Q: What is the target?

A: It is a DUF1059 domain-containing protein from Actinomycetota, possibly just one domain of it. The binder is a nanobody.

Q: The target sequence is MSPDGDAPKELEFHYVLDCPCGTTLTGDTEDDIVDVSFAHLREKHPDMADDYERDHILFMARRVVKR

The starting nanobody is EVQLVESGGGLVQPGGSLRLSCAASGRTVSDLLMAWFRQAPGQEREFVAGISSDLDTTLYADSVRGRFTNSRDNSKNTLYLQMNSLRAEDTAVYYCAAAEPSVLGNPLSTSFYDYWGQGTLVTVSS

Predicted complex (target, then binder):
């Protein structure tokens, strides 16, 4: 278990990826946006889901500051 | 309007190196997803390498992984492709392409990219 006691980051951010189907995908970490994106693909776009890898998701996603 | 202009192509021997440049105007290169595609004679354009807008995530085609490196110089608003250990099969016209970030799609497909340069020819021959 990685301790969460490292020095706090000055800003919080999350990852965002918009699907043309109208869904906005978000995740607090790289792993989160990847997991959310694959879950969405498997459920809503199963014909495309096997065409993606982790790096494709991270290539397309944008990191934005949380408000 | 976003404009992309490639340069740096030329004739090189197998095993040699070249660095391609893609000068952008109209937008800052760090605000776009940017990629290199190439087209050999008689073939369709194929994805070579991509670099994300702000995550520094890079994608490489299997055929170039370990030999090509994508990078950006924001002070010159320019994308670079460093090509090492060149082979005859790398001979192609190389195109710079750009897309808006944060939209799910197929980044290996030409239809994903909205902005294109005119291309620069790389010939790898003895």
């Amino acid at each position: 278990m990685s301790p969460d006691g490292d020095a706090p980051k000055e800003l919080e951010f999350h990852y965002v990826l918009d699907c043309p189907c109208g869904t906005t995908l978000t995740g607090d970490t790289e792993d989160d946006i990847v997991d959310v994106s694959f879950a969405h693909l498997r459920e809503k776009h199963p014909d495309m889901a096997d065409d993606y890898e982790r790096d494709h998701i991270l290539f397309m996603a944008r990191r934005v500051v949380k408000r | 309007e976003v404009q992309l202009v490639e340069s740096g192509g030329g004739l090189v021997q197998p095993g040699g190196s070249l660095r391609l440049s893609c000068a952008a105007s109209g937008r800052t290169v760090s605000d776009l997803l940017m990629a290199w595609f190439r087209q050999a004679p008689g073939q369709e354009r194929e994805f070579v390498a991509g670099i994300s807008s702000d995550l520094d995530t890079t994608l490489y085609a299997d055929s170039v992984r370990g030999r090509f490196t994508n990078s950006r110089d924001n002070s010159k608003n320019t994308l670079y492709l460093q090509m090492n250990s060149l082979r005859a099969e790398d001979t192609a016209v190389y195109y710079c392409a750009a897309a808006e970030p944060s939209v799910l799609g197929n980044p290996l497909s030409t239809s994903f990219y909205d902005y294109w340069g005119q291309g620069t020819l790389v010939t790898v021959s003895s």

Where is the site?

A: It spans the target's strand from Tyr15 to Cys19, helical residues including Asp55 to Met60, and neighbors such as Tyr52 and Arg62. Numbering is sequential along each chain, with no antibody scheme. All structures and binding outcomes here are computed, and none is measured.

Q: Each mutant is compared with the template, the best design so far. What does L104G do? Binder Leu104, in CDR3, lies against the target's Leu17, Cys19, Tyr52 and Met60, and forms a backbone hydrogen bond with Asp18.

A: Computed binding goes down sharply, and the nanobody cannot be placed reliably. Losing the side chain probably leaves this hydrophobic patch unfilled.

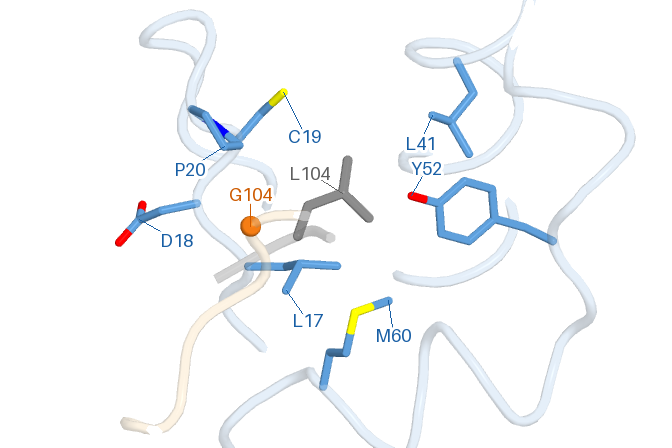
L104G laid onto the template's pose, with the old side chain gray, the new residue orange, and target residues including Leu17, Cys19, Tyr52 and Met60 blue. Here and below, any dashes link polar atoms that lie close in one sampled model; a bond that most other predictions lack is treated as absent in the text.

Q: And L104A, putting a methyl group at that same patch?

A: The predicted effect is again strongly negative, with the pose uncertain. Alanine is less flexible than glycine, so missing bulk is the likelier cause of both results.

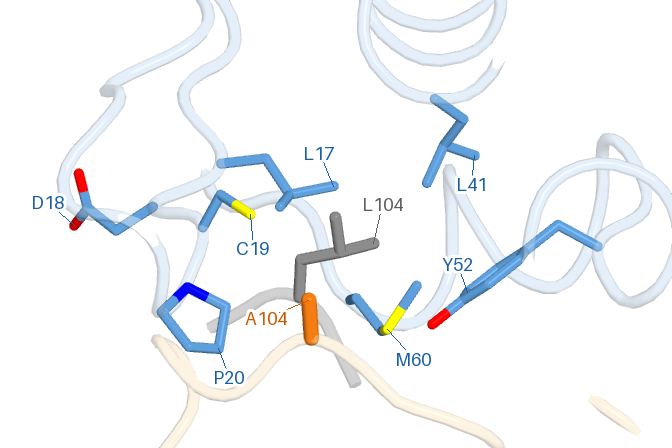
L104A with target Leu17, Cys19, Tyr52 and Met60.

Q: What about I51K in CDR2, where isoleucine only grazes target Phe59?

A: Computed binding holds steady, and the template stays. Lysine is just as peripheral, which may explain why its charge matters little.

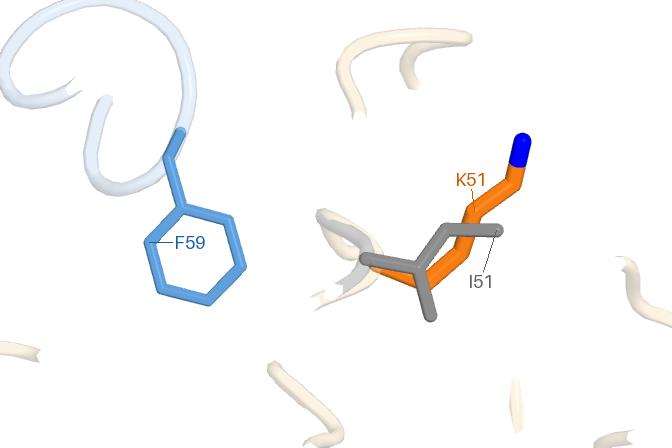
I51K with target Phe59.

Q: Binder Leu59, in CDR2, rests on the target's Asp55, His56 and Phe59. How does L59W fare?

A: The predicted effect is negative. No dependable pose emerges, but tryptophan may be too bulky to sit against this helix.

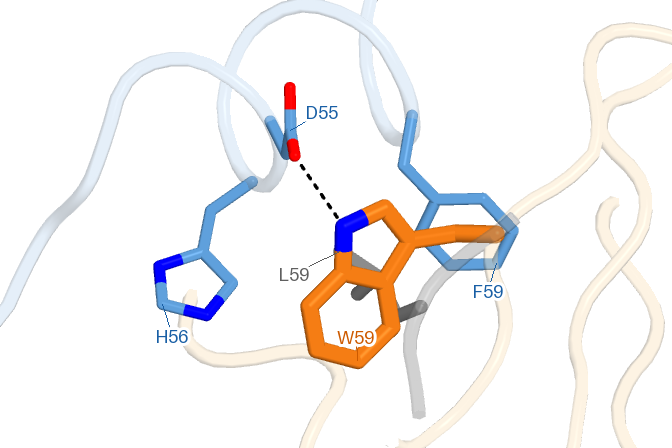
L59W with target Asp55, His56 and Phe59.

Q: What of G50W, at a CDR2 glycine that just brushes target Phe59?

A: Computed binding goes down, and the docking becomes uncertain. A large ring may crowd the space that glycine leaves beside Phe59.

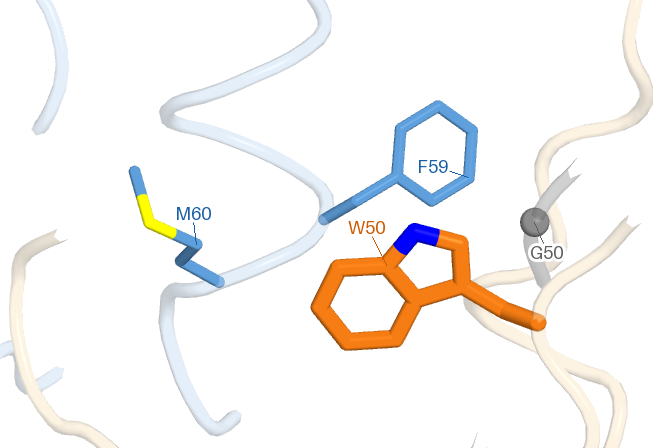
G50W with target Phe59 and Met60.

Q: How does L59N alter the leucine's contact with that target helix?

A: Its predicted effect is negative, and the new contacts cannot be trusted. Asparagine is close to leucine in size but polar. Taken with tryptophan, this suggests the position needs both moderate size and a nonpolar surface.

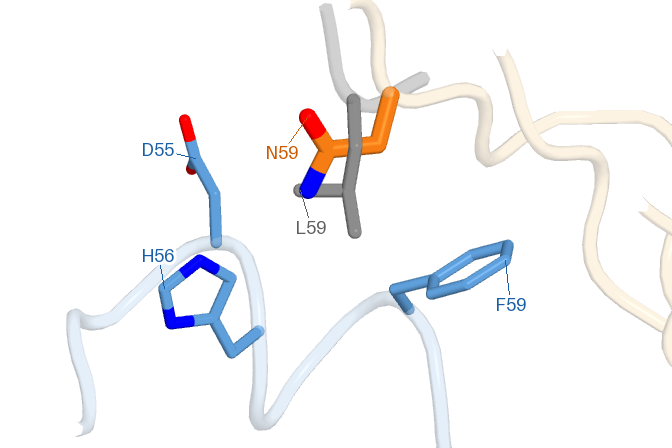
L59N with target Asp55, His56 and Phe59.

Q: Binder Phe112, in CDR3, leans on target Met60. What happens with F112Y?

A: Computed binding goes up, and this mutant becomes the template. Tyrosine keeps the Met60 contact and shows no new hydrogen bond, so the contacts leave the gain unexplained.

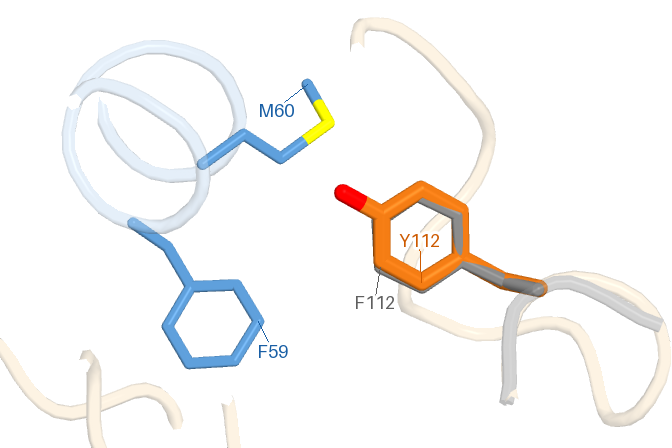
F112Y with target Phe59 and Met60.

Q: What about S102G in CDR3? In this template the serine hydrogen-bonds to the target's Val16 backbone, touches Arg62, and forms backbone bonds with Asp18 and Met60.

A: The predicted effect is positive, and the replacement is carried forward. Glycine gives up the Val16 and Arg62 contacts but retains the backbone bonds. Perhaps it lets the loop settle into that pairing with less strain.

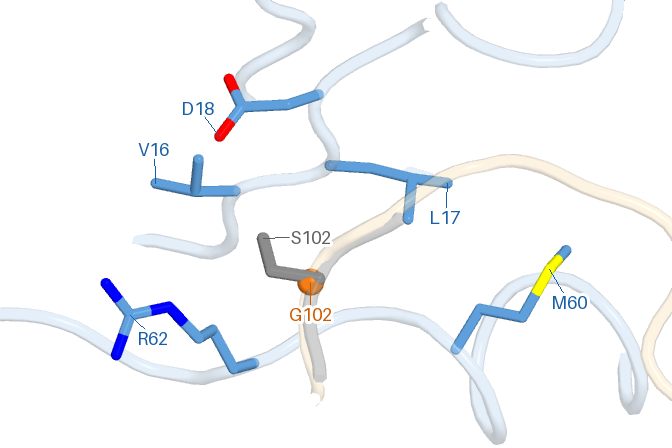
S102G with target Val16, Asp18, Met60 and Arg62.

Q: Binder Tyr112 sits against target Met60. What does Y112L do?

A: Computed binding scarcely moves, so tyrosine stays. Leucine also reaches Met60, which gains a contact with binder Leu33 and loses one with binder Leu104. An aromatic ring seems unnecessary here.

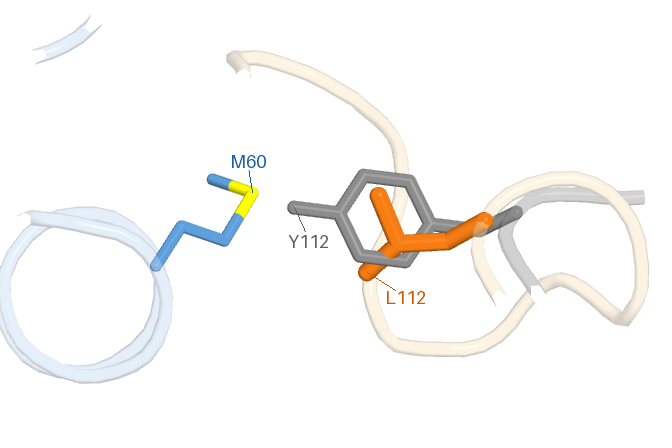
Y112L with target Met60.

Q: And Y112Q, putting an amide at that Met60 contact?

A: The predicted effect is neutral too, leaving the template as it is. Glutamine only skims Met60, so close packing here appears dispensable. Why tyrosine outdoes phenylalanine remains unclear.

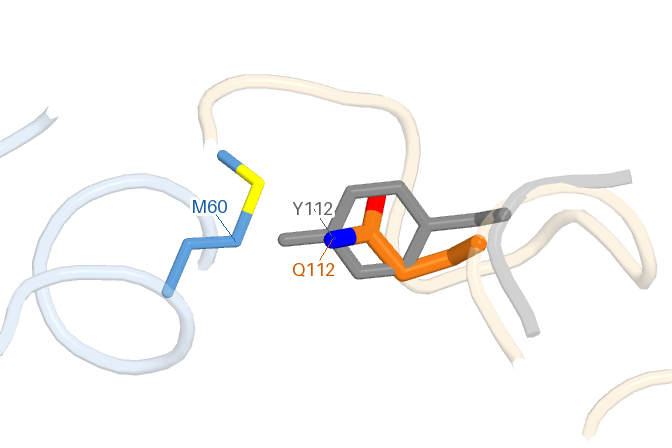
Y112Q with target Met60.

Q: What happens with L104K? The leucine now touches target Leu41 as well as Leu17, Cys19, Tyr52 and Met60, and still bonds to the Asp18 backbone.

A: Computed binding goes down steeply. Lysine leaves the patch and merely grazes target Pro20, probably because burying its charge is costly.

The wider interface shifts too. Binder Gly102 loses its bond to Asp18, and binder Thr57 and Leu59 lose Phe59 and His56, respectively. New contacts, including a hydrogen bond from binder Asp54 to the target's Arg63 backbone, do not compensate.

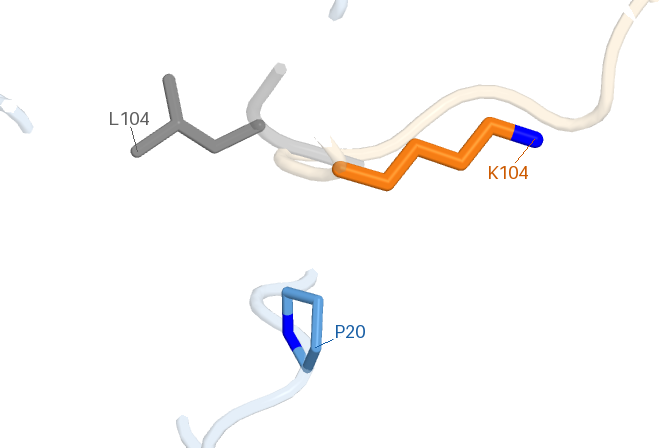
L104K with target Pro20, the old binder laid onto the new pose.

Q: Binder Val103, in CDR3, lightly touches the target's Leu17, Asp18, Pro20 and Met60. What about V103A?

A: There is no real change in computed binding, and valine stays. Alanine makes the same faint contacts except with Pro20, suggesting this side chain contributes little.

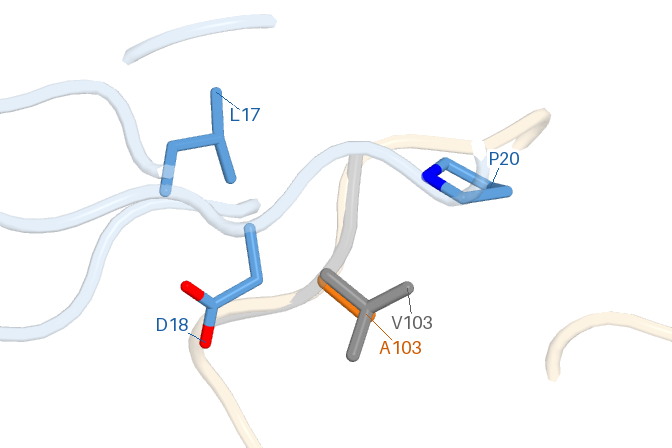
V103A with target Leu17, Asp18 and Pro20.

Q: How does P101Y fare, at a CDR3 proline resting against target Arg62?

A: The predicted effect is negative. Tyrosine still meets Arg62, so the contacts offer no explanation. Proline's rigid backbone may help shape the loop.

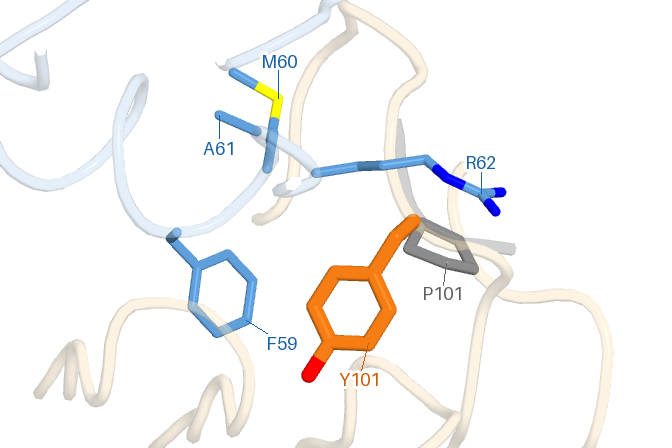
P101Y with target Phe59, Met60, Ala61 and Arg62.

Q: In CDR1, binder Leu33 contacts target Phe59. What does L33I do?

A: Computed binding goes up, making this the new template. Isoleucine reaches both Phe59 and Met60, while binder Thr57 gains a contact with target Asp55. Branching nearer the backbone may fit this hydrophobic pair better.

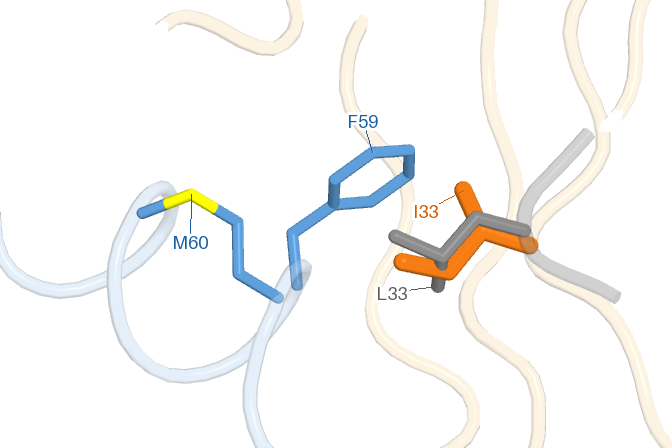
L33I with target Phe59 and Met60.

Q: Binder Gly105, in CDR3, hydrogen-bonds through its backbone to target Tyr52. What about G105I?

A: The predicted effect is strongly negative. The bond survives, isoleucine and binder Val103 both meet target Pro20, and binder Pro107 gains target His56. However, binder Thr57 loses the target's Asp55 and Leu58. The added bulk may strain the loop and pull CDR2 away from the helix.

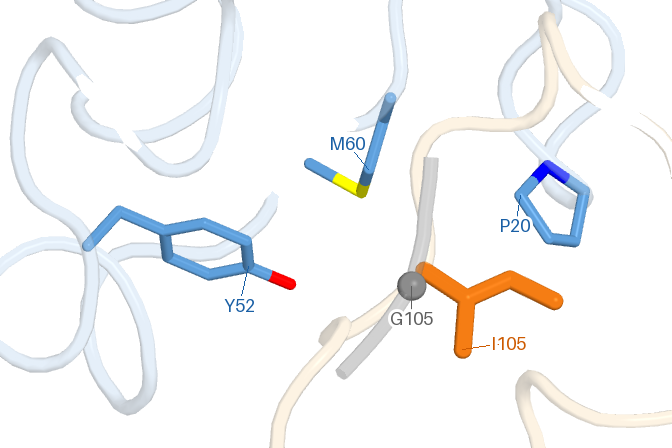
G105I with target Pro20, Tyr52 and Met60.

Q: And V103T, where the valine makes only glancing contact with target Leu17, Asp18 and Met60?

A: Computed binding stays level, so the template is unchanged. Threonine brushes those residues and Pro20. As with alanine, the position seems too loosely engaged for the replacement to matter.

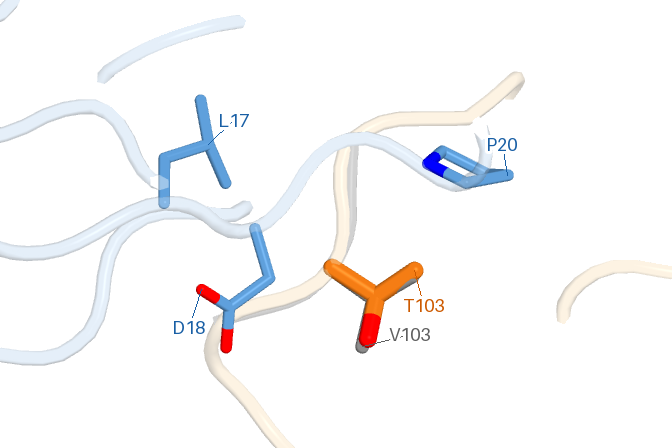
V103T with target Leu17, Asp18 and Pro20.

Q: Which design is best overall?

A: L33I/S102G/F112Y, whose computed binding is far above the starting nanobody's, with a confidently modelled interface. Its sequence is EVQLVESGGGLVQPGGSLRLSCAASGRTVSDLIMAWFRQAPGQEREFVAGISSDLDTTLYADSVRGRFTNSRDNSKNTLYLQMNSLRAEDTAVYYCAAAEPGVLGNPLSTSYYDYWGQGTLVTVSS

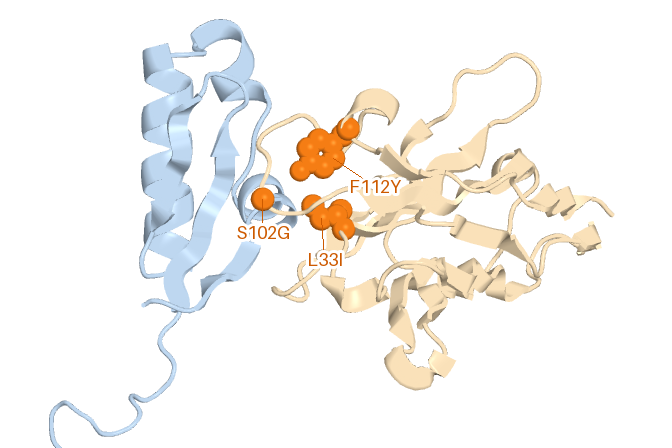
The final complex, with the target pale blue, the binder pale orange, and side chains that differ from the start as orange spheres.

Q: What does this target want from a binder?

A: The predictions favor a hydrophobic anchor, leucine at binder position 104, in the patch formed by the target's Leu17, Cys19, Leu41, Tyr52 and Met60. Around it they favor Pro101 and glycines at 102 and 105, in a loop whose backbone bonds to the target's Asp18, Met60 and Tyr52.

Against the target helix, they favor medium-sized nonpolar side chains: binder Ile33 on Phe59 and Met60, and binder Leu59 on Asp55, His56 and Phe59. Binder Ser52, Leu55, Thr57 and Pro107 also line the interface, but are untested. At binder position 112, tyrosine is preferred to phenylalanine, with leucine and glutamine doing about as well as tyrosine. Positions 51 and 103 tolerate the replacements tried.

The predictions argue against shrinking or charging the anchor, adding bulk at binder positions 50, 101 or 105, and placing a large ring or a polar amide at binder position 59.